Interviewer: How does the starting antibody Fv sit on its target, a carrier domain-containing protein from Streptomyces?

Target: MHTKQLTDTIIAFWERATGEDGLTPEDNFFDLGGDSLTAATILALVQREYGLEAELSLIFDNPTVEEFVESLDEKLTTAPHQGADV

Starting design: VH: EVQLVESGGGLVQPGRSLRLSCTASGFTLSNYLISWVRQAPGKGLEWVAEIVGVDDVSHTEYAESVKGRFTISRDDSKSIVYLQMNSLRTEDTALYYCTRFPKYPRTGRGKEYDGTGVWGKGTTVTVSS VL: DIQMTQSPSSVSASVGDRVTITCRASQSVYSFLNWYQQKPGKAPKLLIYAASNLQSGVPSRFSGSGSGTDFTLTISSLQPEDFASYFCQQDSSRTVTFGGGTKVEME

A model of the two together, with the target as the first chain:
């Protein structure tokens, strides 16, 4: 459930950065023509939404939407979490 | 005719400030990464700072040598990228270029846009007593 | 920062020679490596982007190869207009770095 919401959000970010629509979890960053501009844009959106600052390599080493989401979800769960305290 | 034009260079004393402008034409700044790159006389190229923005979100990054002293910003309505340079040092003396780095090739269903790498002619900053 | 080690720092060559310039990164830059040409008093001009892609308008005697940490720019048959300095540049990380440059000069 949480990962599905994260996936939908990340797809939206990738669509904004690439100018594509209809992306799926299987889409590959490099196949979409992604470059360091695209990656920096996506990570700027991630930082605004989740407060996480990451290197561009997070996308390059995890180039599908689902791989990127999985890697991002791991980083978000290892940060201080607001579960009990809001 | 994508074009970048730098201005605001000049001679200043160490410890003073200077603001460079980079005026963009032929494209909108949204979704492009714009950088400042400098070249000291007779030396190689040194990246200084970059800014990228999507709508109301922007991200900046700086070379370690200028972090805390320089600030990059942009005004999309004027199509200008700024470099505010504070606490200038003699080693900041250089020709400052504004550049839009190139887009990589598309091999999937990516949207086409003009990502050709573009460099301005530069503006000279001289920091000297 | 990712260190870009470019070699040689200079080369003397004649028209018609094959010139090879190398660039080594301190860590993988994937294929996000560009090559630029710069003539005195001019801004750099893009030759090769994403390691091996020839920029529009650049002669086919220029080629790039490599991925990861080791990259090569080759000029297959040097022409008079090719005497210039050449720089590699990576943009695979949050910071951008250039190689130290290679000056190609007439023998």
């Amino acid at each position: 459930m949480h990962t599905k919401q994260l996936t939908d959000t990340i797809i939206a970010f990738w669509e904004r950065a690439t100018g594509e629509d209809g992306l799926t979890p299987e889409d590959n960053f490099f196949d979409l023509g992604g470059d360091s501009l695209t990656a920096a844009t996506i990570l700027a959106l991630v930082q605004r939404e989740y407060g996480l600052e990451a290197e561009l390599s997070l996308i390059f080493d995890n180039p599908t939407v689902e791989e990127f989401v999985e890697s991002l979800d791991e980083k978000l769960t290892t940060a201080p979490h607001q579960g009990a305290d809001v | 005719e994508v074009q970048l034009v730098e201005s605001g260079g000049g001679l200043v004393q160490p410890g003073r400030s200077l603001r460079l402008s980079c005026t963009a034409s032929g494209f909108t700044l949204s979704n492009y990464l714009i950088s400042w790159v400098r070249q000291a006389p007779g030396k190689g190229l040194e990246w200084v700072a970059e800014i990228v923005g999507v709508d109301d979100v922007s991200h900046t990054e700086y070379a370690e040598s200028v972090k805390g002293r320089f600030t990059i910003s942009r005004d999309d309505s004027k199509s200008i990228v700024y470099l505010q340079m504070n606490s200038l040092r003699t080693e900041d003396t250089a020709l400052y270029y504004c550049t839009r780095f190139p887009k990589y090739p598309r091999t999937g269903r990516g949207k086409e846009y003009d990502g050709t790498g573009v460099w301005g002619k530069g503006t000279t900053v001289t920091v000297s007593s | 920062d990712i260190q870009m080690t470019q070699s040689p720092s200079s080369v003397s060559a004649s028209v018609g020679d094959r010139v090879t310039i190398t660039c080594r990164a301190s860590q993988s830059v994937y294929s996000f490596l560009n090559w630029y040409q710069q003539k005195p008093g001019k801004a750099p001009k893009l030759l090769i982007y994403a390691a091996s892609n020839l920029q529009s308008g650049v002669p086919s005697r220029f080629s790039g190869s490599g991925s990861g940490t080791d990259f090569t720019l080759t000029i297959s048959s040097l022409q008079p207009e090719d005497f210039a300095s050449y720089f590699c540049q990576q943009d695979s990380s949050r910071t951008v770095t250039f190689g130290g440059g290679t000056k190609v000069e007439m023998e």

Designer: All structures and binding effects here are predicted from computer models, not measured. Numbering runs sequentially along each chain; binder residues are marked heavy or light, and the rest are the target's.

Heavy CDR-H2 lies against helical residues from Thr41 to Arg48, while CDR-H3 reaches Asp27 and Asp35. Light Tyr30 and light Phe32 meet Phe60, and CDR-L3 contacts Ser36 and Glu53 to Glu55.

Interviewer: Each trial is compared with the best design so far. What does heavy R109N do?

Designer: Predicted binding is about the same. This CDR-H3 position loses its salt bridge to Asp27 and only grazes Glu20, so the bridge seems dispensable. Arginine stays.

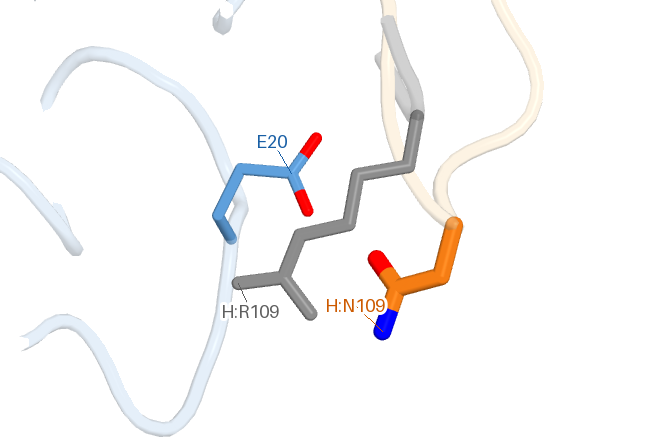
Heavy R109N near target Glu20, with the old binder overlaid on the new pose: old side chain gray, new orange, target residues blue. The close-ups each come from a single predicted structure, whose polar contacts are dashed; the text counts only contacts that most of the models share.

Interviewer: Heavy P102H with light R94K?

Designer: The pair is expected to hurt. Heavy Pro102 has no stable contact, whereas light Arg94 forms a salt bridge with Glu53. The variant cannot be placed reliably, leaving the cause unclear.

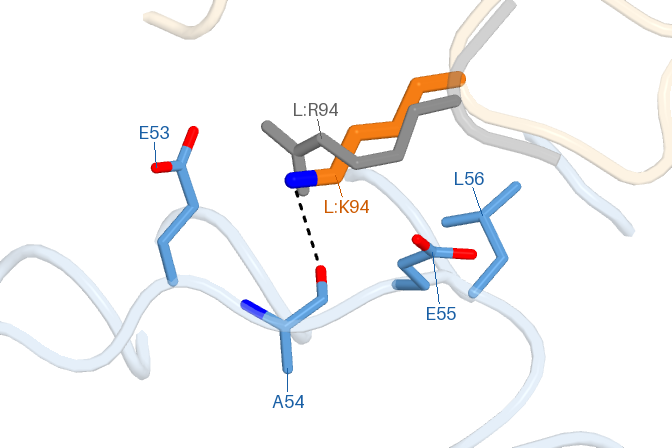
Light R94K beside target Glu53 to Leu56.

Interviewer: And light R94K with heavy K111L?

Designer: Little change is predicted, and neither is kept. Light Lys94 loses the salt bridge but retains a hydrogen bond to Ala54's backbone; heavy Leu111 gains only glancing contacts. Lysine looks tolerable, casting suspicion on the earlier loss of proline, which may shape CDR-H3.

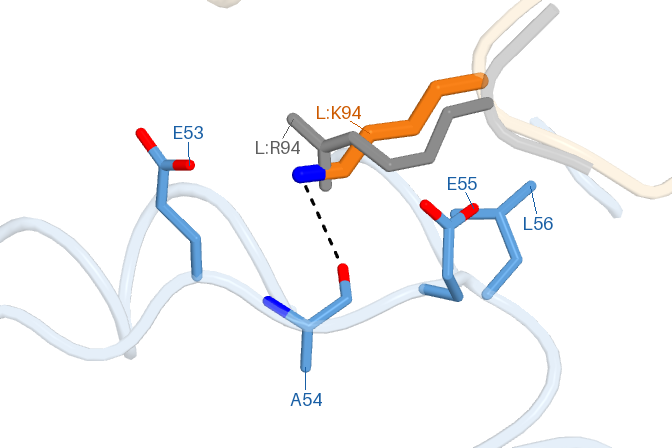
Light R94K near target Glu53, Ala54 and Glu55.

Interviewer: What about heavy R109K plus light S92M?

Designer: That is predicted to bind worse, with no dependable pose. Light Ser92 sits just against Leu56 and Phe60. Since heavy position 109 tolerates asparagine, crowding by methionine is plausible, though not isolated.

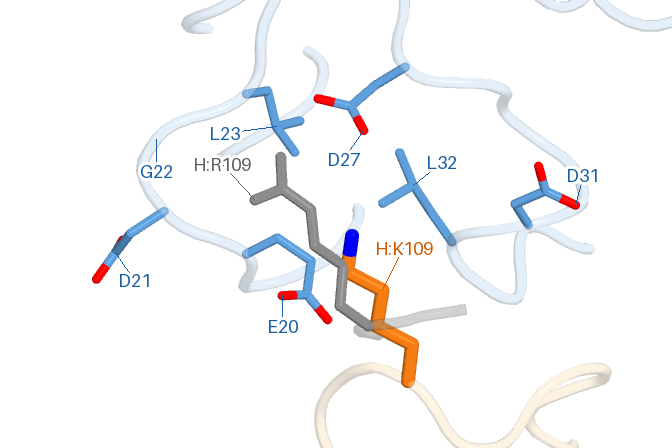
Heavy R109K near target Glu20, Asp21 and Asp27.

Interviewer: Light F32W and light S93R?

Designer: Together they are expected to hurt. Light Phe32 nestles against Phe30, Asp35 and Phe60, while light Ser93 skims Glu55 and Leu56. Tryptophan may be too large, but the new geometry is uncertain.

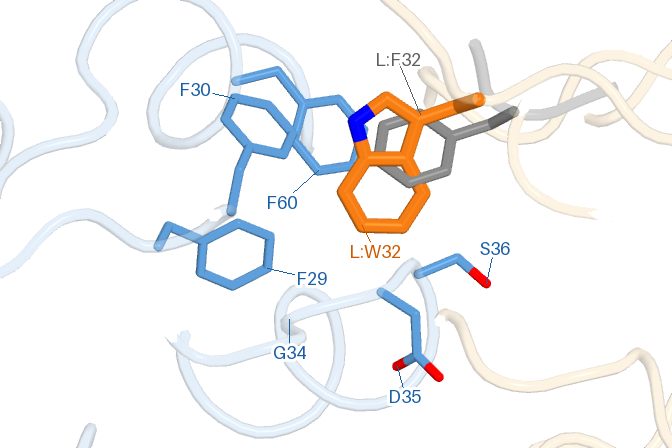
Light F32W among target Phe30, Asp35 and Phe60.

Interviewer: Heavy N31H with heavy V54A?

Designer: Predicted binding holds about level, so neither is adopted. Heavy His31 loses a faint touch on Leu37, and heavy Ala54 gives up valine's packing against Thr41 and Leu45. A new salt bridge from heavy Arg106 to Glu20 may compensate, although heavy Asp55 loses its own to Arg16.

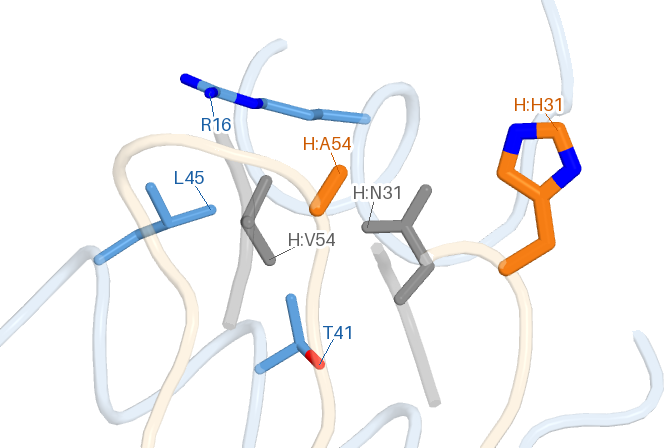
Heavy V54A and N31H, with target Arg16, Thr41 and Leu45.

Interviewer: How about heavy V52L and heavy V54I?

Designer: This design is predicted to bind better, and both substitutions carry forward. Heavy Leu52 rests against Leu37, Ala40 and Thr41, which valine hardly reaches, and heavy Ile54 still meets Thr41. Larger aliphatic side chains probably fit this helical face more snugly, though neither earns sole credit. Arg48 also switches its salt bridge from heavy Asp56 to heavy Asp55.

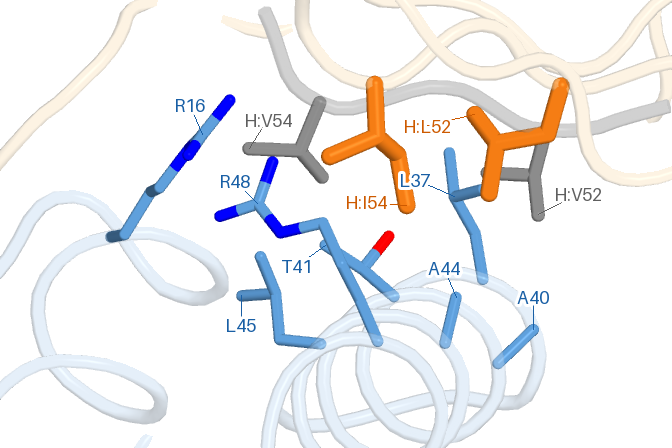
Heavy V52L and V54I facing target Leu37, Ala40, Thr41 and Leu45.

Interviewer: Heavy Y104R?

Designer: It is expected to make little difference. Arginine packs against Asp35 and makes a backbone hydrogen bond where tyrosine only brushes past. Losses elsewhere, including a salt bridge from heavy Arg109 to Glu20, may cancel that. Tyrosine stays.

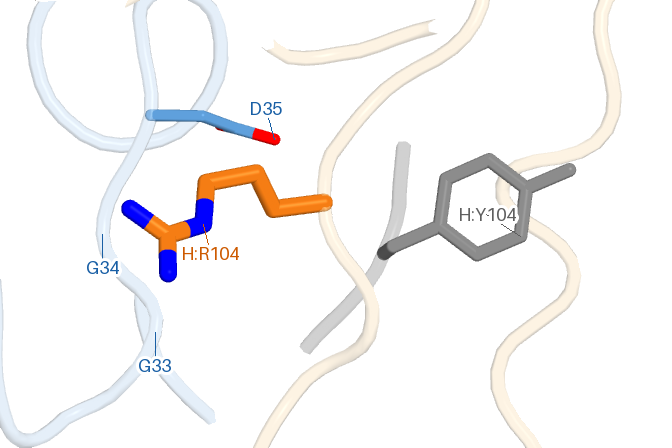
Heavy Y104R beside target Gly33, Gly34 and Asp35.

Interviewer: Light F32N together with light R94S?

Designer: Worse binding is predicted, without a trustworthy pose. Light Arg94 by now offers just its hydrogen bond to Ala54, so removing the aromatic ring against Phe30 and Phe60 seems the likelier cost.

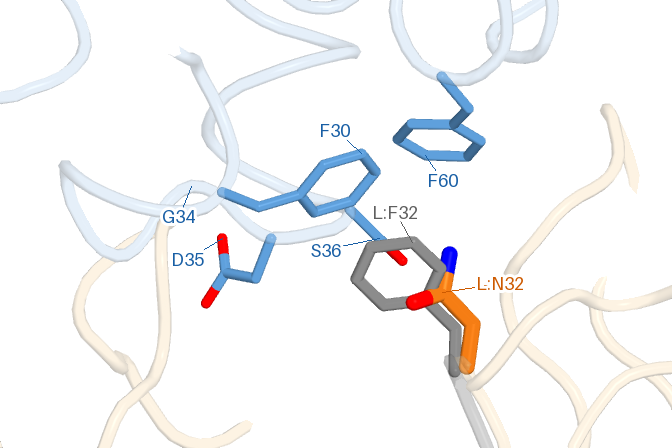
Light F32N overlaid on the earlier pose, near target Phe30 and Phe60.

Interviewer: And light R94S with heavy Y113R?

Designer: These are expected to help, and both are kept. Light Ser94 hydrogen-bonds to Glu55 instead of Ala54. Heavy position 113 trades a slight touch on Ala17 for others on Thr18, Gly33, Asp35 and Thr38. Nearby, heavy Gly108 and heavy Arg109 gain hydrogen bonds to the backbones of Leu32 and Asp21. CDR-H3 may settle better on this acidic surface, but the two effects cannot be separated.

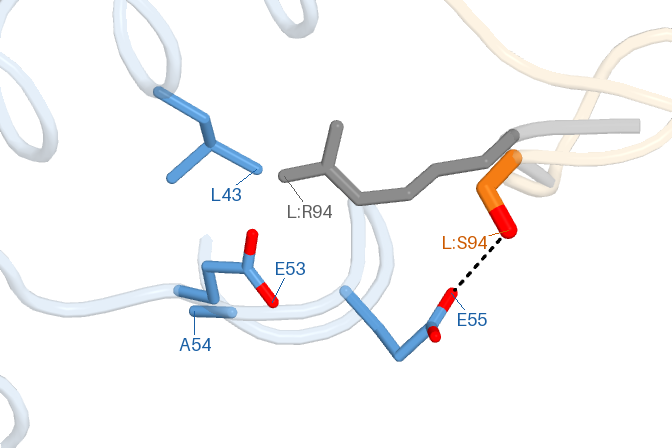
Light R94S near target Glu53, Ala54 and Glu55.

Interviewer: What does heavy I54Q do?

Designer: It is predicted to bind far worse. Isoleucine lies against Thr41, whereas the glutamine variant has no reliable placement. A flexible polar amide probably suits this largely nonpolar patch poorly.

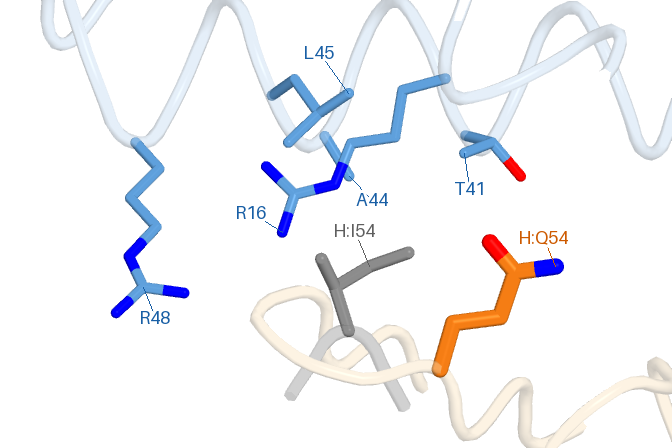
Heavy I54Q near target Thr41, Ala44 and Leu45.

Interviewer: Light S92Y?

Designer: That is expected to hurt badly. Serine scarcely touches Leu56 and Phe60, yet tyrosine leaves the pose unresolved. Sparse contact need not mean spare room, and the ring may simply not fit.

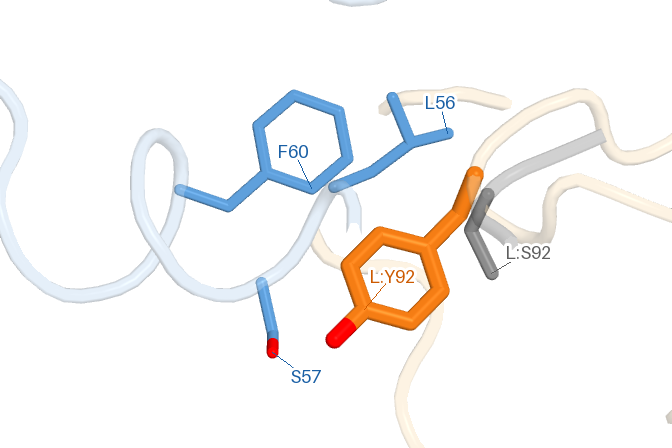
Light S92Y beside target Leu56, Ser57 and Phe60.

Interviewer: Heavy D55A?

Designer: Much worse binding is predicted. Aspartate bridges both Arg16 and Arg48, which alanine cannot do. No convincing pose remains, suggesting that this charge pairing anchors CDR-H2.

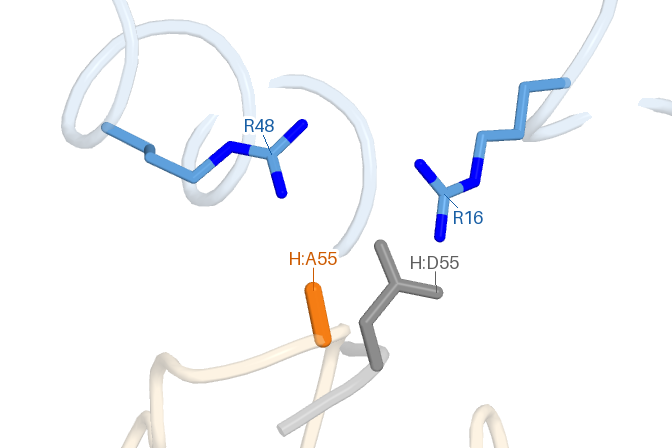
Heavy D55A with target Arg16 and Arg48.

Interviewer: Light F32R plus light S92V?

Designer: The combination is predicted to bind far worse, and its contacts are uncertain. Arginine puts charge where a ring meets Phe30 and Phe60, while valine adds branching near Leu56. Either could be responsible.

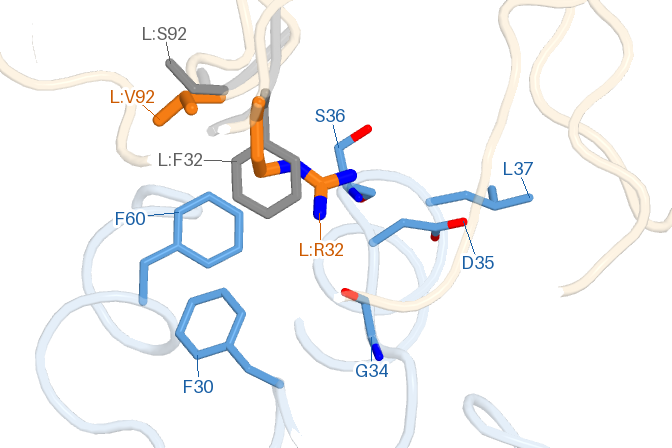
Light F32R and S92V overlaid on the earlier pose, near target Phe30, Asp35 and Phe60.

Interviewer: What about heavy K103H?

Designer: It is expected to help, and joins the best design so far. Lysine at this stage leans on Leu37; histidine keeps that contact while packing against and hydrogen-bonding to Asp35. Its compact polar ring seems to serve both neighbours. Heavy Thr107 also gains packing against Glu20.

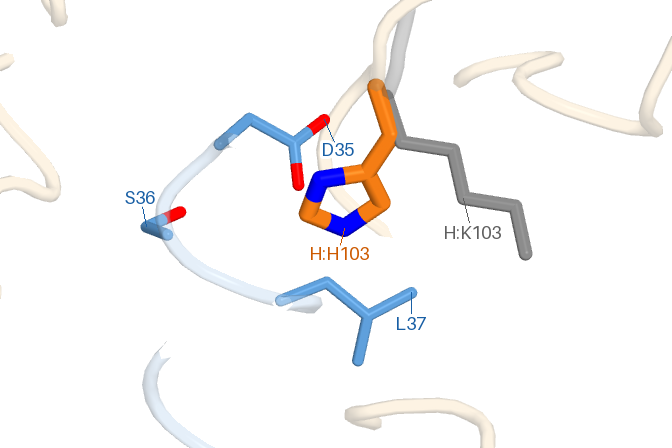
Heavy K103H beside target Asp35, Ser36 and Leu37.

Interviewer: Heavy Y32F with light F32W?

Designer: They are expected to hurt greatly, and no clear pose emerges. Heavy Tyr32 only grazes Leu37, whereas light Phe32 is well packed. Tryptophan is again the suspect, though it never appears alone.

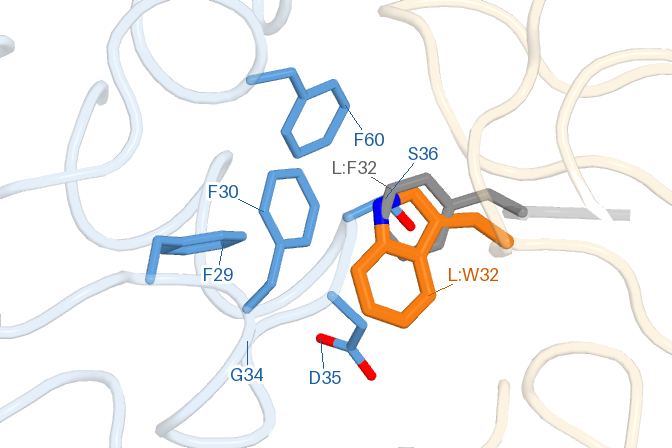
Light F32W near target Phe30, Asp35 and Phe60.

Interviewer: Heavy I54Y and heavy Y104H?

Designer: This variant is predicted to bind worse. Heavy Tyr54 retains contact with Thr41 and Leu45 and adds Arg16, including a hydrogen bond to its backbone. Heavy His104 keeps the backbone hydrogen bond with Asp35 but loses the packing tyrosine now makes along Gly33 to Asp35. That loss may outweigh the gain, or heavy Tyr54 may fit awkwardly.

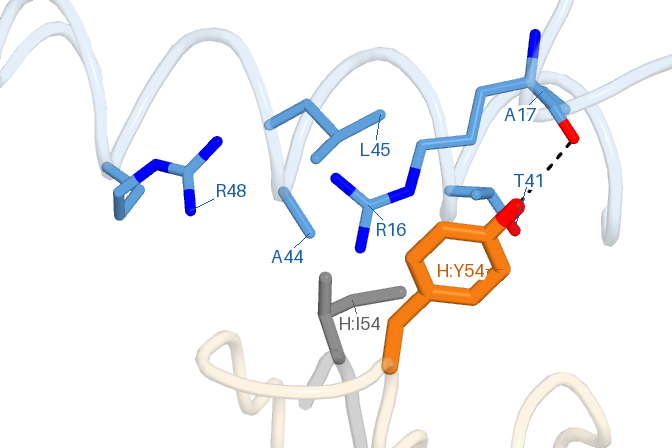
Heavy I54Y near target Arg16, Thr41 and Leu45.

Interviewer: Which design ranks highest overall?

Designer: The one carrying heavy V52L, V54I, K103H and Y113R with light R94S. It is predicted to bind far better than the start, with moderate confidence in its modelled interface.

Sequence: VH: EVQLVESGGGLVQPGRSLRLSCTASGFTLSNYLISWVRQAPGKGLEWVAEILGIDDVSHTEYAESVKGRFTISRDDSKSIVYLQMNSLRTEDTALYYCTRFPHYPRTGRGKERDGTGVWGKGTTVTVSS VL: DIQMTQSPSSVSASVGDRVTITCRASQSVYSFLNWYQQKPGKAPKLLIYAASNLQSGVPSRFSGSGSGTDFTLTISSLQPEDFASYFCQQDSSSTVTFGGGTKVEME

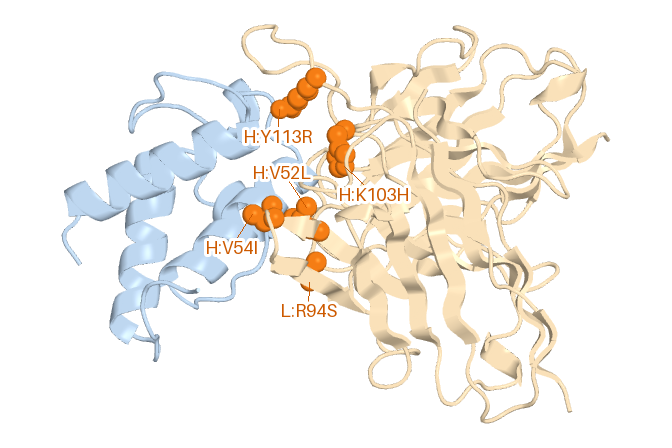
The final complex, with the target pale blue, the binder pale orange and side chains that differ from the start as orange spheres.

Interviewer: What does this target want from a binder?

Designer: The predictions favor aliphatic side chains at heavy 52 and 54 against the helical face around Ala40, Thr41 and Leu45, with heavy Asp55 pairing with Arg16 and Arg48. In CDR-H3, they favor the rings of heavy His103 and heavy Tyr104 around Asp35, plus hydrogen bonds to the target's backbone, as heavy Arg113 makes with Thr18 and Gly33 in the final model.

On the light chain, they favor phenylalanine at 32 against target Phe30 and Phe60, and a small serine at 92. Light Tyr30, light Asp91 and light Ser94 supply hydrogen bonds to Asp61, Ser36 and Glu55 respectively.

The clearest things to avoid are glutamine at heavy 54, losing the acid at heavy 55 and a bulky ring at light 92. Replacing light Phe32 also looks unfavorable, although that evidence comes entirely from paired substitutions.